Client: My target is a DUF1844 domain-containing protein from unclassified Theionarchaea, possibly a single domain of it, and my binder is a nanobody.

Target: MSEESTEPVMDFSIYVLNLVTAALYAFGDLGDEKEKDINTAKSIIDILTMLKEKTKGNLTPEEKKILSESIHDMQMRYLKEIKYL

Starting nanobody: QVQLVESGGGLVQAGGSLRLSCAVSGRTRGIIRNGWFRQAPGKEREFVAGIYKIRGYTYVADSAKGRFTISRDNAKNSVYLQMDSLKPEDTALYYCAAEKYTPGGGFFSAGSMDYWGQGTQVTVSS

Predicted starting complex, target first:
Amino acid sequence: MSEESTEPVMDFSIYVLNLVTAALYAFGDLGDEKEKDINTAKSIIDILTMLKEKTKGNLTPEEKKILSESIHDMQMRYLKEIKYL
Amino acid sequence: QVQLVESGGGLVQAGGSLRLSCAVSGRTRGIIRNGWFRQAPGKEREFVAGIYKIRGYTYVADSAKGRFTISRDNAKNSVYLQMDSLKPEDTALYYCAAEKYTPGGGFFSAGSMDYWGQGTQVTVSS
């Protein structure tokens, strides 16, 4: 009872943002560039894409927006990384 | 590395408002989240509000929901806590905190904070 909300609760939007953060780290955008792992970044994009399919029809408008925009942003970042022109 | 300096605490009557500020400086690249915590005498430190750097997503503890709002001004490297409808039970030392991403950490966690300020006292009188 008095313990309610002393810690943040995980929700879908926070989980998506945590995955985006891990992808940005794997791209080298949050730390030491020598620790880049583009394969991991790509795998996280694949996870986000899978989540979009598995949650179809079951997300709030906010959750859907965060997920869709996150996938787009990470896909664009990936194309930049591999210099696709 | 990261320094956090709180300000804006003070004495206020119940029902009043205060705005806390947190100036963030140093090596801020890699900070993924900012938060406010508080600790009353004889009690454990508790979460009050948090904000994700990405998209400014916010969340607020149930005890403060509807009364407190967290925000961030990226141009000023500052984090704010607007506290309205203050109650005596809000009396505490308020800490600003920041979380830096660490590889291999619990990215499924709501997070743990790596840097802390010294705190600013908020006292709410009836």

Where do they meet?

Consultant: Mainly along a target helix bearing Ile14, Leu17, Asn18, Thr21 and Tyr25, with a second helix and acidic loops alongside. The nanobody uses all three binding loops, CDR1 to CDR3. Numbering is sequential along each chain, with no antibody scheme. Every structure and change in binding described here is predicted rather than measured.

Client: What do the nanobody mutations Ile32Leu and Pro103Asn do in the first round?

Consultant: They are predicted to be very harmful. Originally Ile32 rests against target Thr21, and Pro103 against target Tyr25. Reshaping one and making the other polar may spoil those fits, but no reliable pose emerges to check.

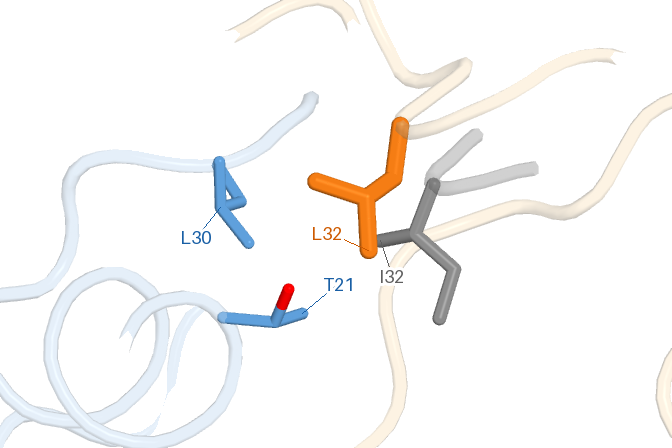
Ile32Leu near target Thr21 and Leu30, with the old side chain gray, the new one orange and target residues blue. The close-ups each come from a single predicted structure, whose polar contacts are dashed; the discussion ignores those that don't recur across predictions.

Client: What about Ile54Val with Phe107Ile?

Consultant: Predicted affinity increases, and this becomes the working design. In CDR2, the shorter Val54 keeps target Leu17 and Val20 while releasing Thr21. In CDR3, position 107 trades target Asn18 and Leu19 for Ala22. Smaller hydrophobic side chains may fit the helix more easily, though neither mutation can be credited alone.

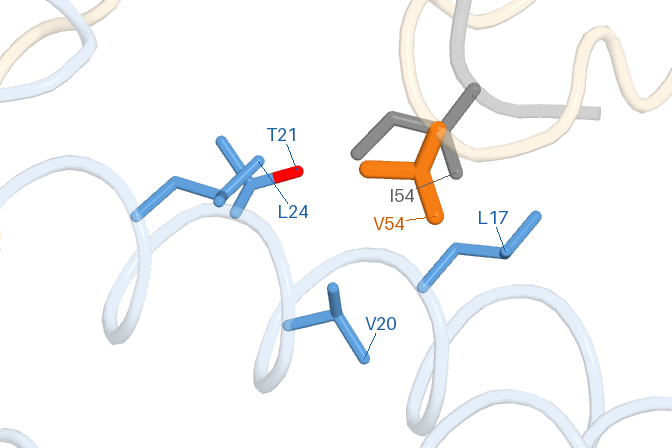
Ile54Val beside target Leu17, Val20 and Thr21.

Client: And Gly30Ser, Ile32Val and Tyr101His?

Consultant: The calculation disfavors them. Ser30 only grazes the target, and Val32 still meets target Thr21. His101 keeps target Ala22 and Tyr25 but loses Thr21 and Leu30 as the binder shifts, so its smaller, more polar ring may cover too little surface.

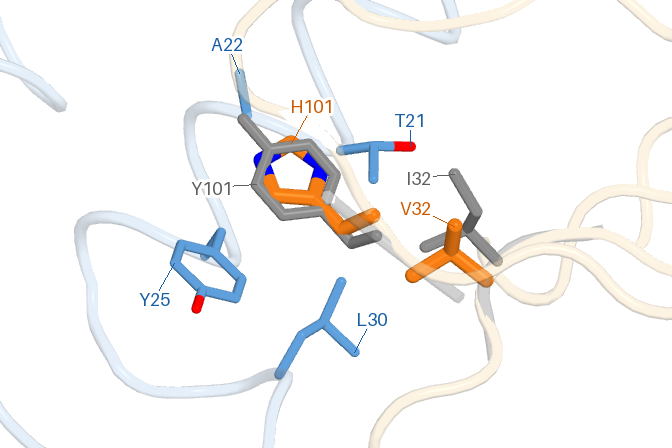
Tyr101His and Ile32Val with target Thr21, Ala22, Tyr25 and Leu30.

Client: How do Tyr52Leu, Gly56Ser and Ile107Leu fare?

Consultant: They are predicted to stabilize the complex, and all three join the working design. Leu52 preserves the contact with target Leu17, while Ser56 has no lasting partner. Leu107 stays against target Ala22 and adds a backbone hydrogen bond to target Asn18. The pose shifts, and binder Tyr57 regains a hydrogen bond to target Asp11, so the benefit may lie in overall seating.

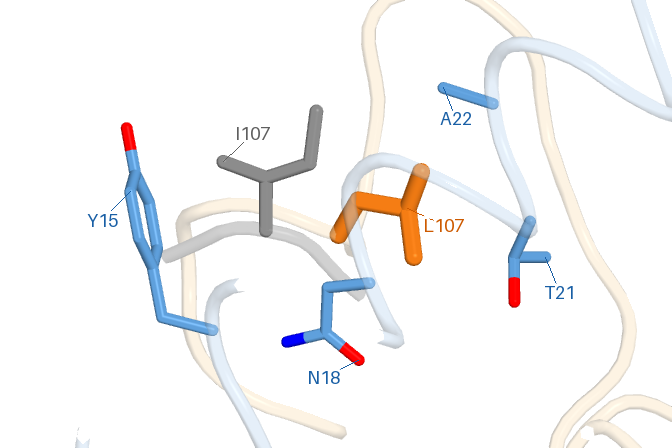
Ile107Leu near target Tyr15, Asn18 and Ala22.

Client: What happens with Tyr59Phe and Tyr101Gln?

Consultant: Predicted affinity decreases sharply, and the binder cannot be placed with confidence. Tyr59 normally lies against target Ile14, and Tyr101 spans target Thr21, Ala22, Tyr25 and Leu30. Losing that broad ring is a plausible cause, but the missing hydroxyl at 59 could also matter.

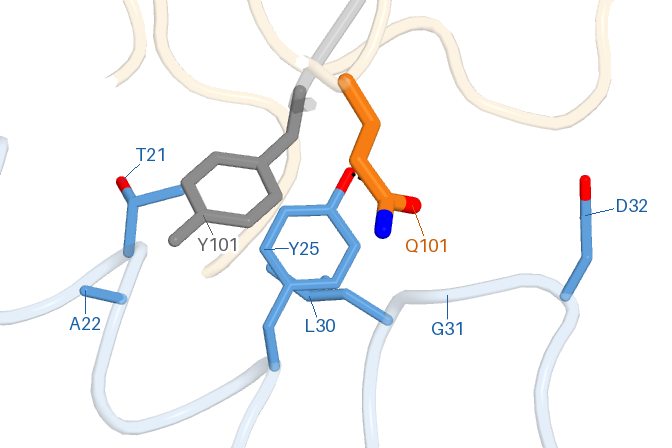
Tyr101Gln with target Thr21, Ala22, Tyr25 and Leu30.

Client: And Tyr59Trp with Lys100Leu?

Consultant: That pair is computed to be unfavorable. Trp59 keeps target Ile14 and adds Val9, while position 100 has no steady contact either way. The binder shifts and its Leu107 leaves target Ala22, perhaps the price of accommodating a larger ring.

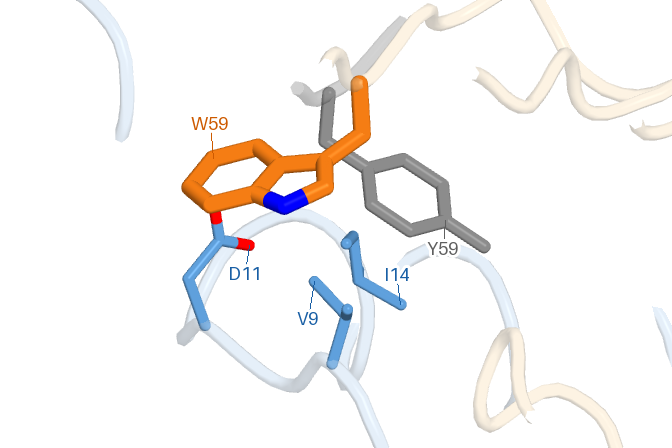
Tyr59Trp beside target Val9, Asp11 and Ile14.

Client: What about Tyr57Ala and Leu107His?

Consultant: They are predicted to destabilize the complex greatly. Tyr57, in CDR2, hydrogen-bonds to target Asp11 and nestles among Ser13, Ile14, Leu17 and Ile66, bridging both target helices. Alanine merely brushes Leu17, probably leaving a gap. His107 also gives up the bond to target Asn18 and the packing against Ala22.

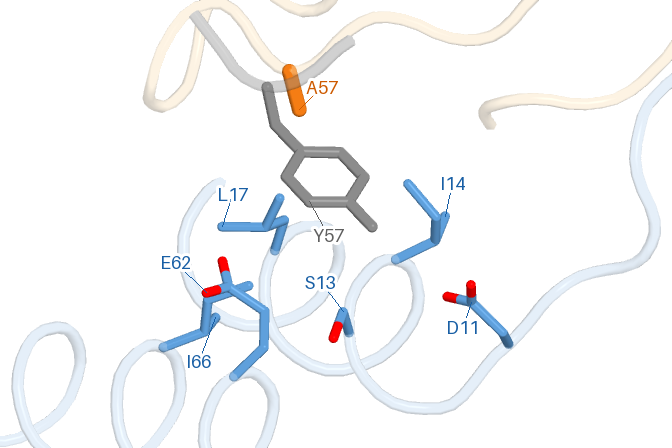
Tyr57Ala among target Asp11, Ser13, Ile14, Leu17 and Ile66.

Client: Suppose the round combines Tyr57Gln, Lys100Leu and Pro103Leu?

Consultant: It is strongly disfavored by the calculation. Of the tyrosine's target partners, Gln57 retains only Leu17. Leu103 still meets target Tyr25 and Leu100 stays unengaged, which suggests that the main cost is replacing a rigid ring with a flexible polar chain.

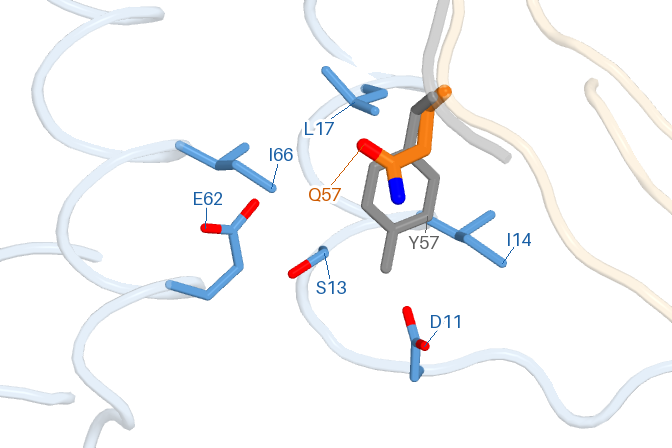
Tyr57Gln near target Asp11, Leu17 and Ile66.

Client: And Ile32Pro, Tyr57Phe and Tyr101Arg?

Consultant: These are computed to be highly unfavorable, with no dependable pose. Proline constrains the backbone facing target Thr21, phenylalanine lacks the hydroxyl for target Asp11, and arginine brings charge to the patch around target Tyr25. Any could contribute.

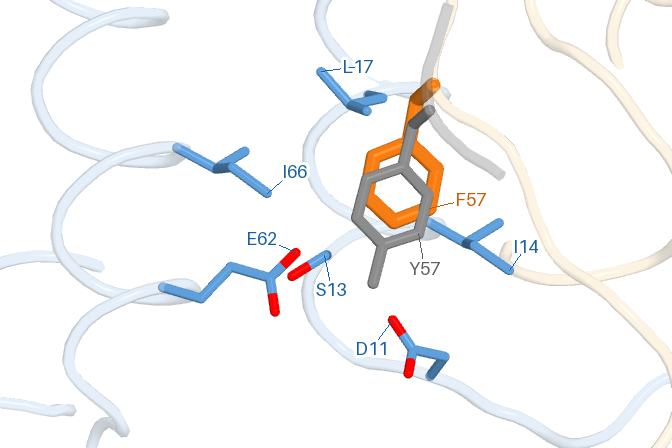
Tyr57Phe near target Asp11, Ile14 and Leu17.

Client: What comes of Ile32Ala with Leu52Gly?

Consultant: Predicted affinity decreases steeply. Ile32 and Leu52 normally cover target Thr21 and Leu17, respectively. Trimming both presumably strips away central hydrophobic packing, although the resulting structure is too uncertain to interpret.

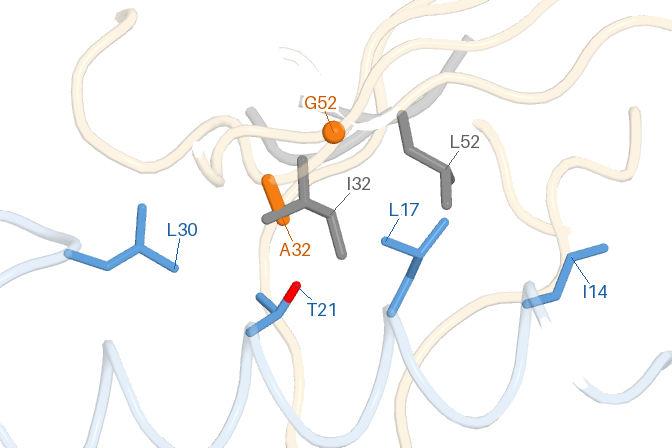
Ile32Ala and Leu52Gly with target Ile14, Leu17, Thr21 and Leu30.

Client: How about Gly30Lys with Leu107His?

Consultant: The pair is predicted to be harmless but offers no gain, so it is not kept. Lys30 forms a salt bridge with target Asp32, which glycine barely reaches. His107 only skims target Met10 and Asn18, while binder Phe108 picks up target Ile14 and Asn18. These gains may offset a loss, but tolerance of His107 here points to Tyr57Ala as the larger problem in their shared round.

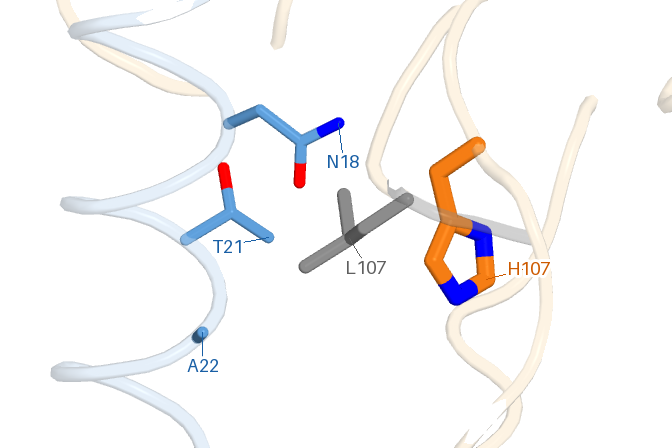
Leu107His beside target Asn18, Thr21 and Ala22.

Client: And Val54Ile with Arg55Gly?

Consultant: They are predicted to be severely harmful. Arg55 lies along target Leu17 and forms a salt bridge with target Glu69, and glycine does neither. The binder shifts, carrying residue 54 off the helix toward target Asp29 and Leu30. Since Ile54 sits on that helix in the starting design, the lost arginine is the likelier cause.

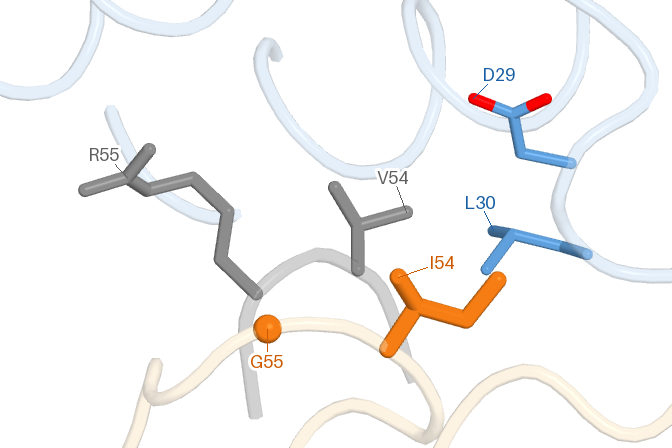
Val54Ile and Arg55Gly with target Asp29 and Leu30, the old binder overlaid on the new pose.

Client: What do Arg29Ser, Val54Leu and Leu107Phe do?

Consultant: Predicted affinity is essentially unchanged, and the working design stays. Ser29 loses a hydrogen bond to the backbone of target Gly31, and Leu54 holds target Leu17 and Val20 but not Thr21. Phe107 moves to target Met10 and Tyr15. New backbone hydrogen bonds from CDR3 to target Asn18 and Val9 may balance the losses.

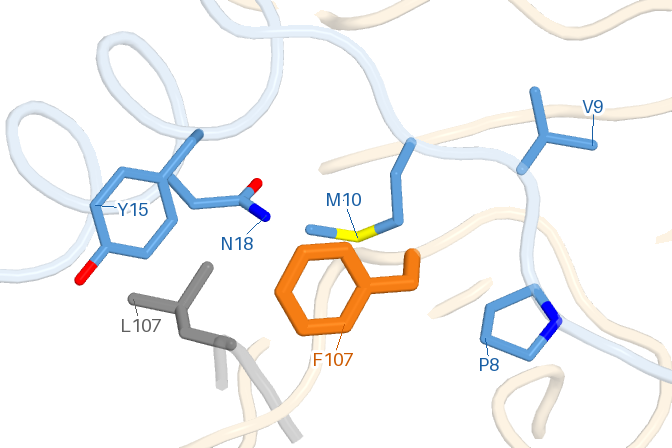
Leu107Phe with target Met10, Tyr15 and Asn18, the old binder overlaid on the new pose.

Client: What about Lys53Glu, Tyr57Leu and Tyr59Lys?

Consultant: The calculation heavily disfavors them. Glu53 drops a faint contact with target Leu30. Leu57 keeps target Ser13, Ile14 and Leu17 but loses Ile66 and the Asp11 hydrogen bond. Lys59 forms a salt bridge with that aspartate and still touches Ile14, yet the new charge pair apparently cannot compensate.

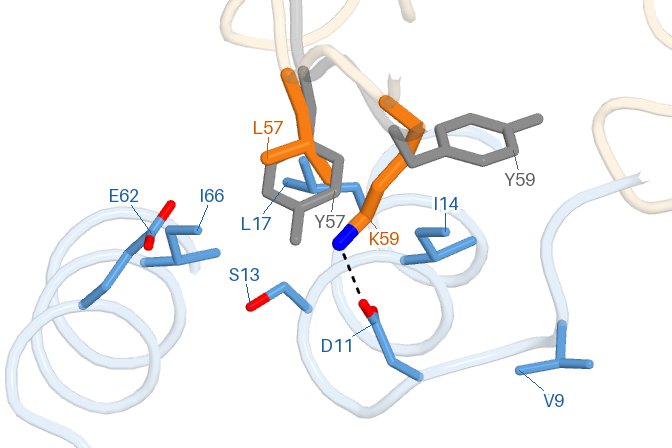
Tyr57Leu and Tyr59Lys among target Asp11, Ile14, Leu17 and Ile66.

Client: And Phe108Leu with Ala110Leu?

Consultant: Together they are computed to be neutral, and neither is carried forward. Leu108 loses the ring's contact with target Tyr15, while Leu110 reaches target Pro8 and Ile14. Packing gained at one CDR3 position may cancel packing lost at the other.

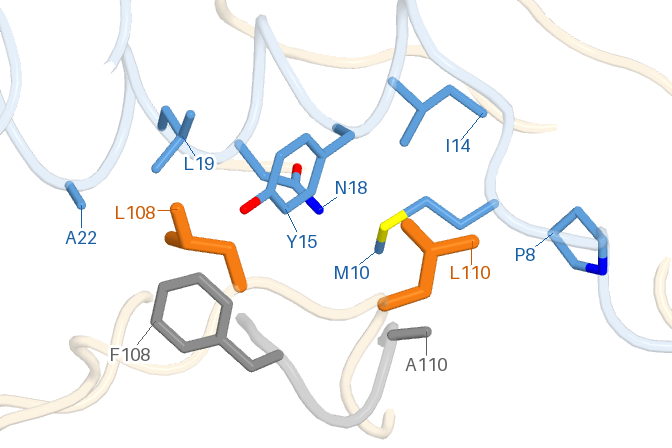
Ala110Leu and Phe108Leu with target Pro8, Met10, Ile14 and Tyr15.

Client: How do Leu52Phe and Tyr57Leu fare?

Consultant: They are predicted to destabilize the complex. Phe52 adds target Ile14 to its Leu17 contact, but Leu57 holds only target Ser13 and Leu17, and binder Val54 loses target Val20 and Thr21. A ring at 52 seems no substitute for the tyrosine at 57.

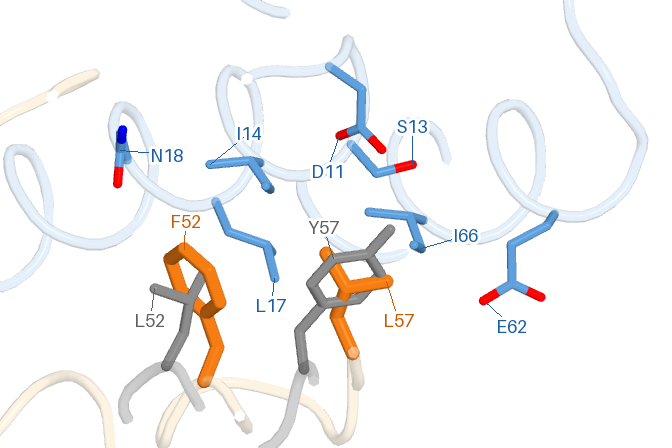
Tyr57Leu and Leu52Phe near target Ser13, Ile14 and Leu17.

Client: What happens with Gly30Tyr and Ala110Trp?

Consultant: The pair is predicted to be helpful and enters the working design. Both old residues hardly reach the target. Tyr30 now rests on target Gly31, while Trp110 spreads over target Glu7, Met10 and Ile14 and hydrogen-bonds to the backbone of Pro8. The binder's framework residues Phe37 and Phe47 also gain target Glu7. Tryptophan's broad ring and NH donor plausibly suit this loop, though Tyr30 may share the credit.

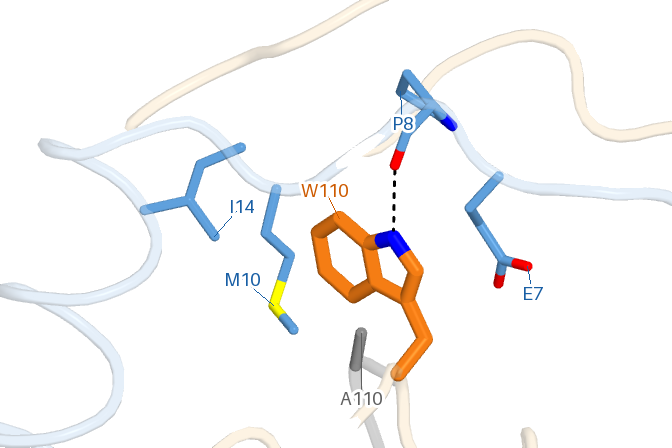
Ala110Trp among target Glu7, Pro8, Met10 and Ile14.

Client: And Val54Gln, Arg55Ala and Tyr57Phe?

Consultant: They are computed to be very unfavorable, and the binder adopts a different pose. Gln54 leaves target Leu17, Val20 and Thr21 for Asn18, Ala55 loses the salt bridge to target Glu69, and Phe57 ends up against target Tyr25. Together the mutations probably remove what holds CDR2 in register.

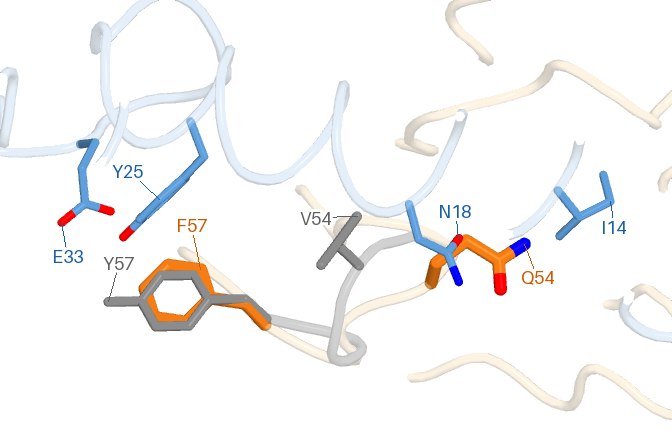
Tyr57Phe and Val54Gln with target Ile14, Asn18 and Tyr25, the old binder overlaid on the new pose.

Client: Which design is best overall?

Consultant: The one carrying Gly30Tyr, Tyr52Leu, Ile54Val, Gly56Ser, Phe107Leu and Ala110Trp. Its predicted binding is far better than the starting nanobody's, and its interface is modelled with confidence.

Final nanobody: QVQLVESGGGLVQAGGSLRLSCAVSGRTRYIIRNGWFRQAPGKEREFVAGILKVRSYTYVADSAKGRFTISRDNAKNSVYLQMDSLKPEDTALYYCAAEKYTPGGGLFSWGSMDYWGQGTQVTVSS

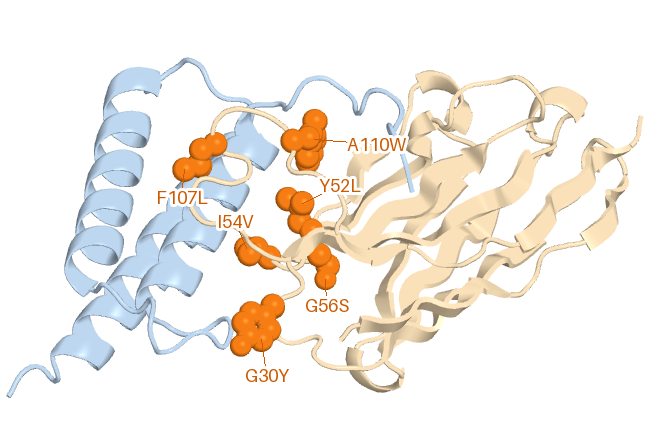
The final complex, with the target pale blue, the binder pale orange and side chains that differ from the start as orange spheres.

Client: So what does this target want from a binder?

Consultant: The predictions favor hydrophobic coverage of its main helix with polar anchors at the edges, though each position's role is inferred from combined mutations. In CDR2, that means tyrosine at 57, since every round replacing it fares worse, aliphatic residues at 52 and 54 against target Leu17, and arginine at 55 for target Glu69. They also favor keeping binder Ile32, Tyr59 and Tyr101 over target Thr21, Ile14 and Tyr25, respectively, and adding Tyr30 with Trp110 to reach the flanking loops. Binder position 107 is more permissive, with backbone in that stretch supplying hydrogen bonds.

The calculations argue against cutting the central side chains down to alanine or glycine, or exchanging the interface tyrosines for flexible polar or charged residues, even when a new salt bridge appears.